# A nanobody against the β-sheet face of a dehydratase

A phenylalanine sits on a β-strand of 3-hydroxyacyl-[acyl-carrier-protein] dehydratase from Paenibacillaceae, with a tryptophan nearby and charged side chains around them. This patch of sheet is the site for a 113-residue nanobody. All structures and outcomes here are computational, and each verdict rests on a prediction rather than an assay.

Target sequence: MEIPVTSVLPHRYPFLLIDRVTEVEPGVWARGYKNVSINEWFFQGHFPDEPIMPGVFIAEAMGQLGAFAIHKPDQAPSVGMIASMKEIKFNKPVGPGDRLDLFYEVMSHKGPFVKGNAQASVNGETVAKVAEMIVFLKGAEGK

Starting nanobody: QVQLQESGGGLVQPGGSLRLSCAASGTNLGYYASGWYRQAPGKERELVASINSNGRTRYAESVEGRFTISRDNVKNTLYLQMNSLKPEDTAMYYCRDIPRDSWGQGTQVTVSS

In silico complex, binder last:
Amino acid sequence: MEIPVTSVLPHRYPFLLIDRVTEVEPGVWARGYKNVSINEWFFQGHFPDEPIMPGVFIAEAMGQLGAFAIHKPDQAPSVGMIASMKEIKFNKPVGPGDRLDLFYEVMSHKGPFVKGNAQASVNGETVAKVAEMIVFLKGAEGK
Amino acid sequence: QVQLQESGGGLVQPGGSLRLSCAASGTNLGYYASGWYRQAPGKERELVASINSNGRTRYAESVEGRFTISRDNVKNTLYLQMNSLKPEDTAMYYCRDIPRDSWGQGTQVTVSS
Repeated sequence: MEIPVTSVLPHRYPFLLIDRVTEVEPGVWARGYKNVSINEWFFQGHFPDEPIMPGVFIAEAMGQLGAFAIHKPDQAPSVGMIASMKEIKFNKPVGPGDRLDLFYEVMSHKGPFVKGNAQASVNGETVAKVAEMIVFLKGAEGK
Repeated sequence: QVQLQESGGGLVQPGGSLRLSCAASGTNLGYYASGWYRQAPGKERELVASINSNGRTRYAESVEGRFTISRDNVKNTLYLQMNSLKPEDTAMYYCRDIPRDSWGQGTQVTVSS
């Protein structure tokens, strides 16, 4: 039912961007979310007069969710590094009070490389999407 | 906004067949995972079949070999072919756009003598 986020992700404050993982089809896709608080550290600088969640952090959140689509239950947390992204679009700004719903689908998994697609939405409307994200799984070589 | 419209349900005898359709707008079914779910009276909603962006399909054990999910990317429509229907398949069937957790209103399937 509920998967502790820190049981899979090595990320911690201030760079853990997933509050909960809500649904997983192992090896296929995952859904989860982040609540975007007025107290987020990045609003101090982005921007002092207009809090807007940086698009690159939305992309990072989608990538972090990807770990749950590919994680096997008996494995220790590993470091996933985004190697490339194609066709990135940021459709709407995200700000304080938004619940950022996240989705990641695995398209292929070859050795330490995972190719997937991802999107983020607020209130059912797409706010960001990545047509292709390649993630390198450190320590998964030869598996 | 994603909008999903199911059709094709009805009353059928055991052993019969039905084909469900789900017309979609506001999403592209060919780019993202989608699926059919069902809910029988007094039970939780359960996955029946899903299809991902690459066309890979998954089925609940109870329907494997009898049901086939497919989609028509030109018509942006998801299908569920249901063969060899059993009384246990009686349920409200729902189409889902998985990334946005969007659902149709459902179509009733009733299998009884």

Residues are numbered sequentially along each chain, without an antibody numbering scheme. At the start, the binder's CDR2 forms hydrogen bonds to target E105 and the M107 backbone, and a salt bridge to E25. Its CDR3 covers target W29, F103 and R31 and pairs with E23. Every substitution is made in the binder, and each candidate is compared with the baseline, the best design so far.

## Y32Q

On a first pass, Y32Q seems to help predicted binding greatly. In CDR1, Y32 only grazes target F103, E105, N117, Q119 and K129, and glutamine keeps just a light touch on Q119. Binder N54 also loses its hydrogen bond to the target M107 backbone. These contacts do not explain the gain, though the tyrosine may have been poorly accommodated. Y32Q enters the baseline.

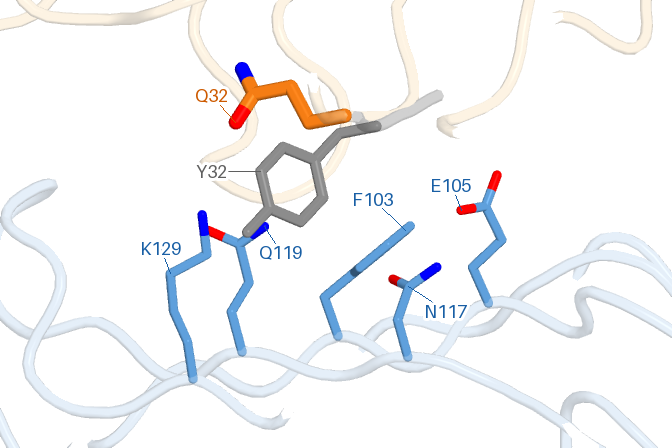
Y32Q beside target F103, E105, N117, Q119 and K129, with the old side chain gray, the new one orange and target residues blue. These views use one predicted model apiece and draw its polar contacts as dashes; the text counts only contacts that most of the models share.

## I98V

The computed verdict on I98V is an equivalent binder. Like isoleucine, valine at this CDR3 position rests against target W29 and F103 and hydrogen-bonds to R31 through its backbone. A smaller branched side chain apparently serves this aromatic patch as well. Binder D101 loses a salt bridge to target R31 at no evident cost. The baseline keeps I98.

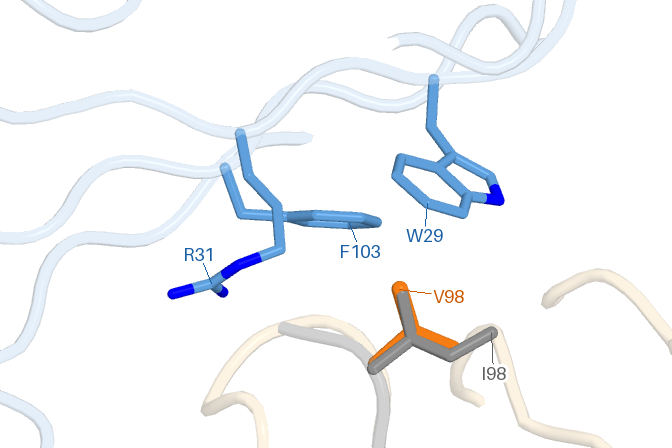
I98V with target W29, R31 and F103.

## A33L/R96K/I98L/P99Y

Modelling suggests that A33L/R96K/I98L/P99Y severely hinders recognition of the target. In the baseline, binder A33 lies lightly against target F103 and E105, binder R96 pairs with E23, and binder I98 and P99 share the F103 ring. The candidate has no reliable placement, so its contacts cannot be read and no single substitution can be blamed. The set is dropped.

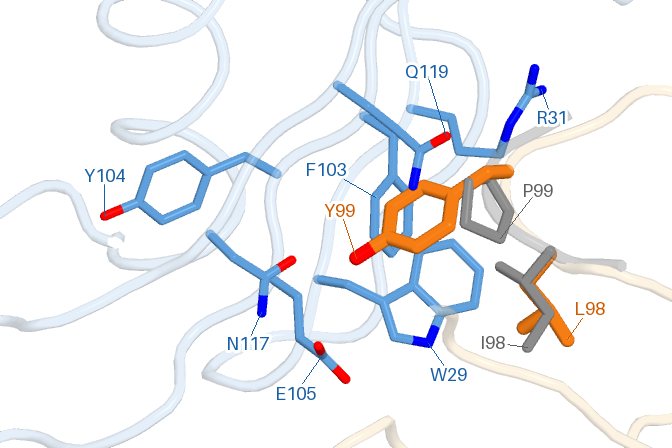
P99Y and I98L laid onto the earlier design's pose, near target W29, R31, F103, E105 and Q119.

## N54Q/P99Q/R100S/D101E

N54Q/P99Q/R100S/D101E is expected to leave the nanobody far less able to bind. Besides lengthening N54 near target M107, it changes a run of CDR3 residues that meet target F103, Q119, T126 and R31. Glutamate preserves the charge of D101, but glutamine lacks the ring by which proline restrains the loop. The complex is too uncertain to show which change matters, and the baseline stands.

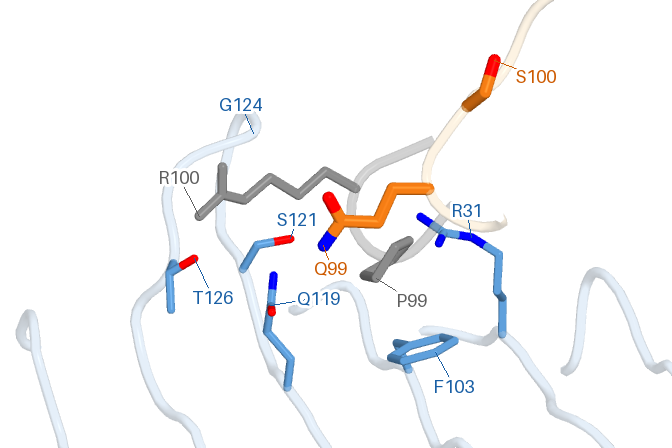
P99Q and R100S near target R31, F103, Q119 and T126.

## P99T

P99T appears to hurt predicted binding. Threonine retains proline's backbone hydrogen bond to target R31 and its packing against F103 and Q119. CDR1 even gains hydrogen bonds to Q119 and contact with F103. Since the contacts do not account for the loss, a plausible inference is that proline holds CDR3 in a suitable shape. P99 stays.

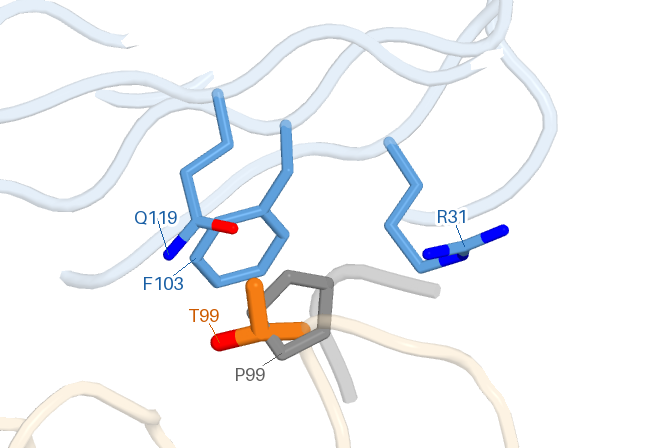
P99T with target R31, F103 and Q119.

## N54W/R96Y/P99F/D101Q

For N54W/R96Y/P99F/D101Q, the prediction is a badly impaired binder. Aromatic side chains replace N54 beside target M107, R96 opposite E23, and P99 on F103, while D101 gives up the charge that pairs with target R31. Added bulk and lost salt bridges could both contribute, but the model finds no trustworthy binding mode in which to separate them. Nothing is carried forward.

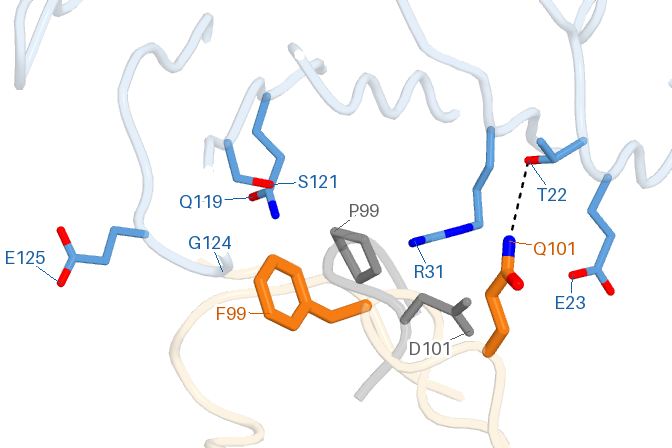
P99F and D101Q near target E23, R31 and Q119.

## I98F

The model suggests that I98F hinders recognition. Phenylalanine still meets target W29 and F103 and keeps the backbone bond to R31. Binder Q32 gains a hydrogen bond to target Q119, and A33 closes on F103. The D101 salt bridge disappears, but that also happens with the neutral I98V. Shape is the likelier cause: a rigid ring may fit here less comfortably than a branched aliphatic group. I98 is retained.

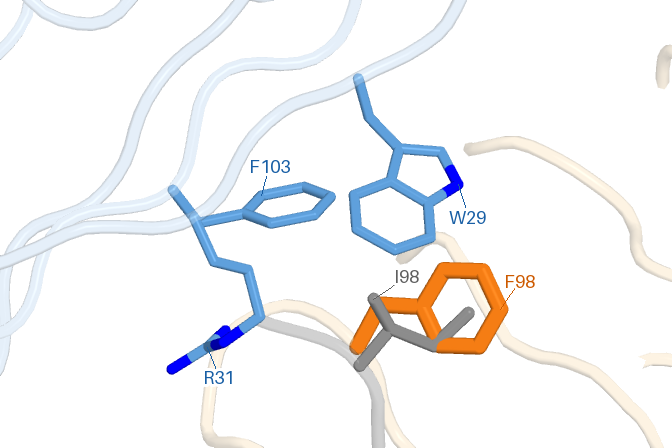
I98F with target W29, R31 and F103.

## N52H/S53N/R58H/P99I

N52H/S53N/R58H/P99I is predicted to leave the nanobody much less able to bind. In the baseline CDR2, N52 lies against target E105, S53 hydrogen-bonds to E105 and N117, and R58 pairs with E25. The candidate alters this polar network and removes the CDR3 proline as well. It cannot be positioned with confidence, so the cause remains unresolved and the baseline is unchanged.

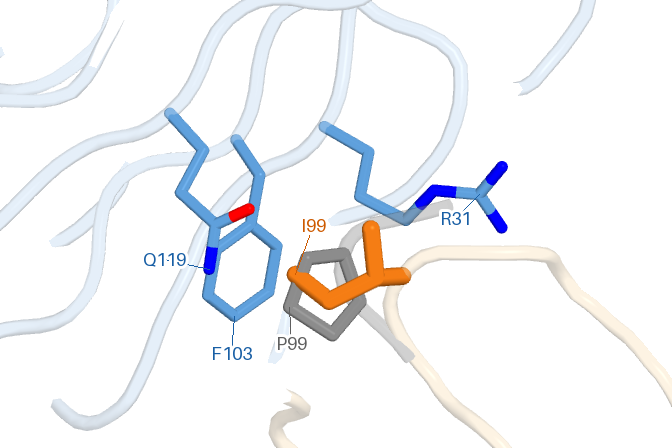
P99I with target R31, F103 and Q119.

## N52R

In the calculation, N52R seems to hurt binding. An arginine near target E105 might be expected to form a salt bridge, yet it lies against V28 and gives up the E105 contact that asparagine makes. The longer side chain probably overshoots the acid, since opposite charges pair well only when geometry allows. N52 stays.

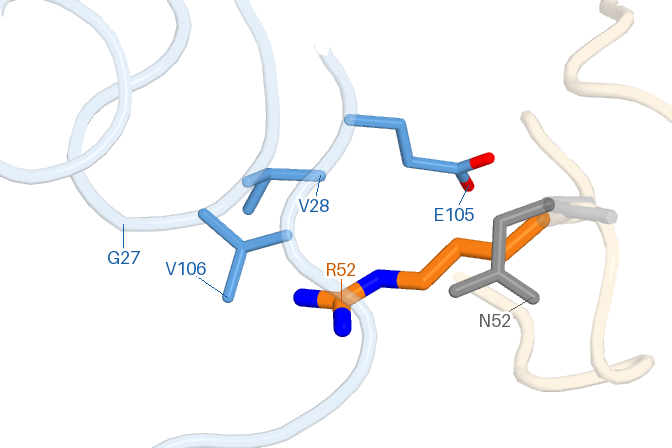
N52R with target G27, V28, E105 and V106.

## N54T

The N54T variant is predicted to be an equivalent binder. Asparagine at this CDR2 position only brushes target M107, whereas threonine settles against it. A methyl-bearing side chain is a reasonable neighbour for methionine, but the closer contact brings no clear benefit. The baseline keeps N54.

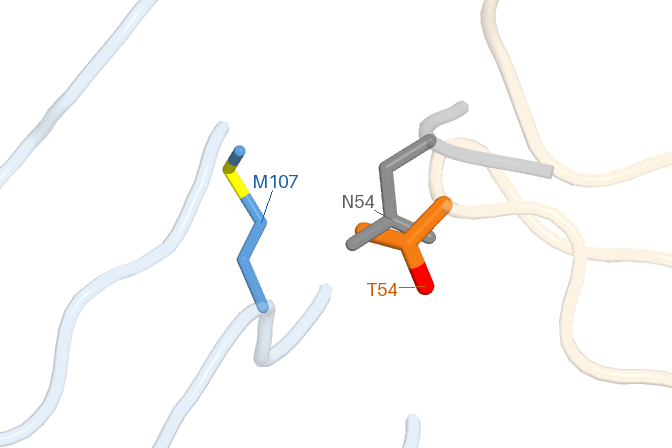
N54T beside target M107.

## Y31S/Q32F/N54V/R100S

Modelling suggests that Y31S/Q32F/N54V/R100S enhances recognition. Binder Y31 has no persistent partner, while S31 makes a backbone hydrogen bond to target N117. Where Q32 merely skims target Q119, F32 lies across F103, E105, N117, A118, Q119 and K129. Binder V54 rests on target M107, and the backbone of binder A33 now bonds to E105.

CDR3 gives up some contacts. S100 does not replace the arginine's hydrogen bond to target T126, binder I98 and P99 lose their backbone bonds to target R31, and P99 leaves Q119.

The broad footprint of F32 is an attractive explanation. Tyrosine only grazes this surface in the starting design, so the missing hydroxyl or the altered neighbours may let the ring seat. No candidate isolates that effect, however, and the credit belongs to the set. All four substitutions enter the baseline.

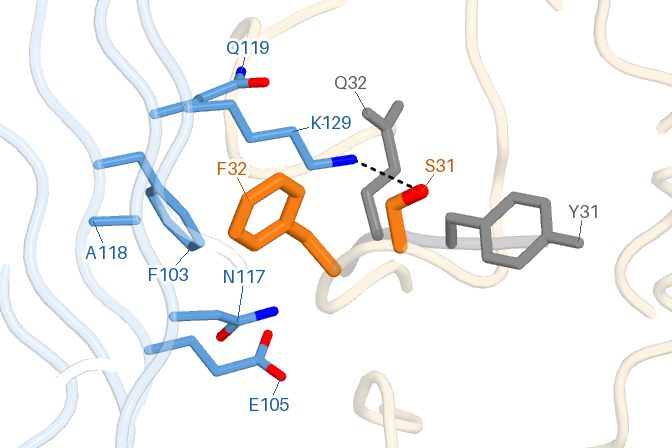
Q32F and Y31S with target F103, E105, N117, A118, Q119 and K129.

## S31R/F32L/S53D/R96H

S31R/F32L/S53D/R96H is expected to leave the nanobody far less able to bind. It enlarges binder S31 beside target N117, removes the F32 ring, and replaces the arginine paired with target E23. It also puts an acid where binder S53 hydrogen-bonds to target E105, inviting repulsion. With no dependable model of the complex, these remain possible causes only. The set is dropped.

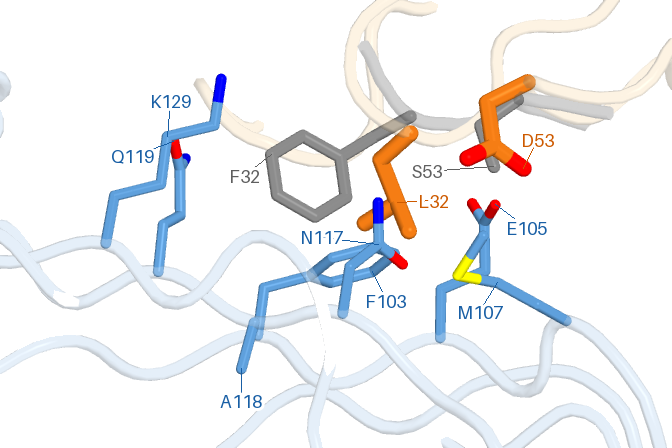
F32L and S53D laid onto the earlier design's pose, near target F103, E105, M107, N117 and Q119.

## R56Y

R56Y seems neutral for predicted binding. In this baseline, R56 of CDR2 makes only glancing contact with target M107, and tyrosine finds no steady partner, so little appears to be at stake. Binder I98 regains its backbone bond to target R31 without shifting the outcome. R56 remains.

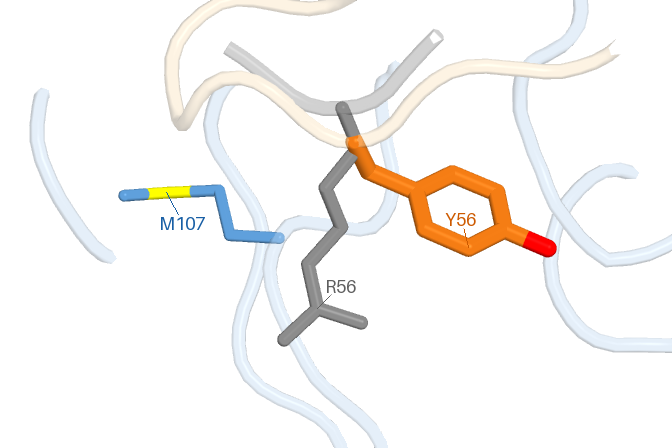
R56Y near target M107.

## A33I

The computed verdict on A33I is an improved binder. Alanine at this CDR1 position offers a backbone hydrogen bond to target E105. Isoleucine keeps that bond and adds packing against W29, F103 and E105, presumably filling space that a methyl group cannot reach. The backbone bond from binder I98 to target R31 returns too, but it does so with the neutral R56Y, which points to packing as the source of the gain. A33I joins the baseline.

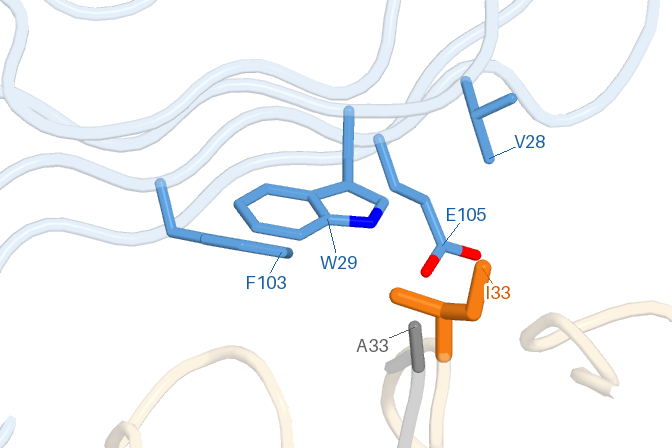
A33I with target V28, W29, F103 and E105.

## R96H

The model suggests that R96H hinders recognition. Arginine at the base of CDR3 forms a salt bridge with target E23, despite lying near the like charge of target R31. Histidine, shorter and mostly uncharged, makes no lasting contact. The attraction to E23 evidently outweighs any repulsion, and R96 is kept.

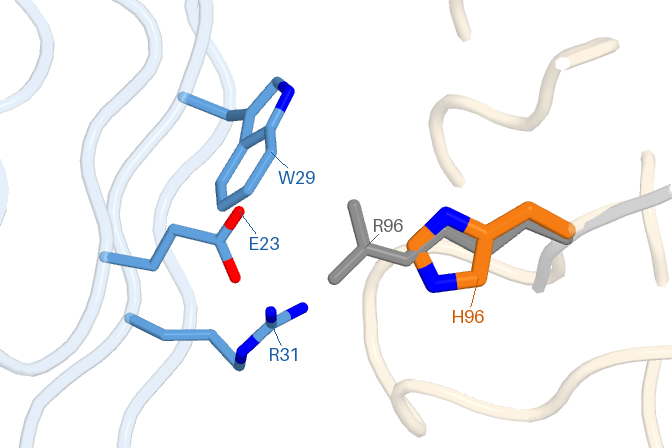
R96H with target E23, W29 and R31.

## R56M/R58N/R96P/P99V

R56M/R58N/R96P/P99V is predicted to leave the nanobody much less able to bind. In the present baseline, binder R56 hydrogen-bonds to the target M107 backbone and lies against S108, while binder R58 rests on V28. The candidate replaces both, along with R96 and P99, each of which is costly to change in the single substitutions above. Those CDR3 losses may contribute, but the placement is too uncertain to tell. The baseline stands.

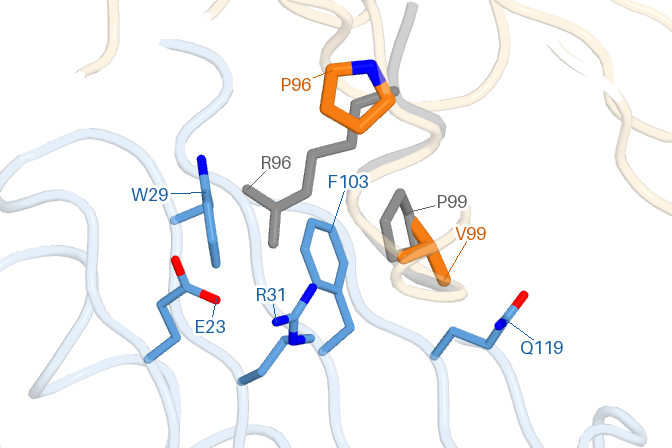
P99V and R96P near target E23, W29, R31, F103 and Q119.

## R56P/R58S/P99K/D101R

R56P/R58S/P99K/D101R appears to hurt predicted binding severely. Binder P56 touches target M107 without the arginine's hydrogen bond, and S58 hardly reaches V28. K99 keeps the proline's contacts and adds a hydrogen bond to target Q119. R101 escapes the like charge of target E23 but brings a positive charge close to target R31 and R99.

Elsewhere, binder L47 meets target E25, binder S31 switches its backbone bond from N117 to Q119, and F32 loses N117 and A118. Repulsion, a looser loop and the shifted CDR1 may all play a part. None of the substitutions is kept.

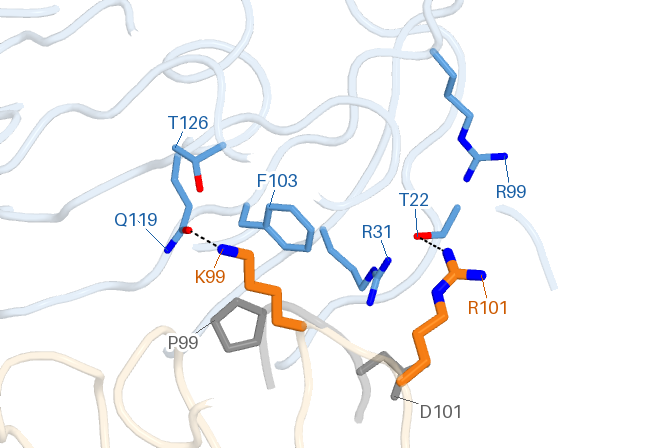
P99K and D101R near target R31, R99, F103 and Q119.

## R58H

The prediction for R58H is an equivalent binder. Histidine lies against target V28 just as arginine does. The salt bridge from binder R58 to target E25 is already absent in this baseline, which may be why the charge is dispensable. R58 stays.

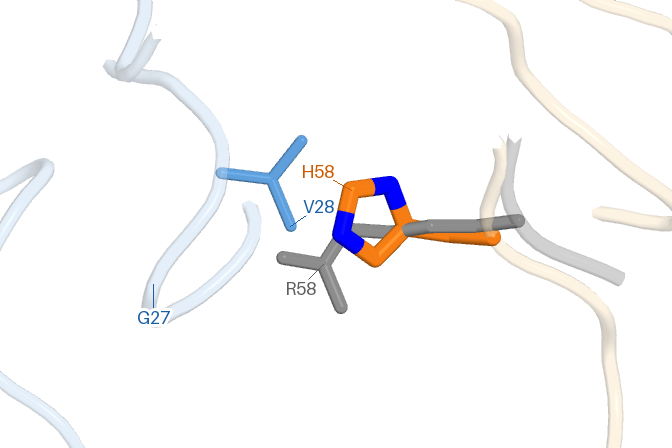
R58H with target G27 and V28.

## The resulting design

The best design is the baseline established by A33I. It differs from the start by Y31S/Y32F/A33I/N54V/R100S and is predicted to bind far better, with a confidently modelled interface.

Final nanobody: QVQLQESGGGLVQPGGSLRLSCAASGTNLGSFISGWYRQAPGKERELVASINSVGRTRYAESVEGRFTISRDNVKNTLYLQMNSLKPEDTAMYYCRDIPSDSWGQGTQVTVSS

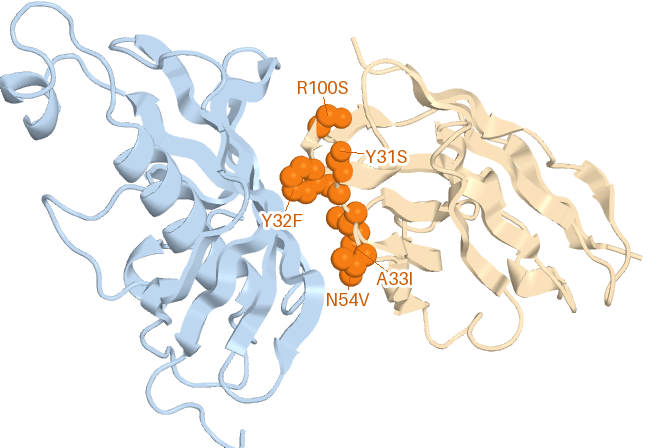
The whole final complex, with the target pale blue, the binder pale orange and the side chains that differ from the start as orange spheres.

## What this target asks of a binder

The predictions favor nonpolar cover for target W29 and F103. Isoleucine at binder position 33 and isoleucine or valine at 98 suit this patch. Phenylalanine at 32 extends the cover toward target N117 and Q119, although its benefit is seen only together with S31, V54 and S100. Proline is preferred at 99, probably for loop shape.

Around this core, the predictions favor short polar side chains at binder positions 52 and 53, where asparagine and serine engage target E105 and its neighbours, and arginine at 96 to reach target E23. Positions 54, 56 and 58 each tolerate the single substitution tried, though position 56 is tested before its closer contacts form.

The modelled results argue against a ring at 98, arginine at 52, histidine at 96 and threonine at 99. Every combination that removes P99 fares far worse, without proving it the cause, and positive charge at 101, next to the target's arginines, is suspect. An added contact does not by itself signal stronger predicted binding: the side chain also has to fit the space the sheet offers.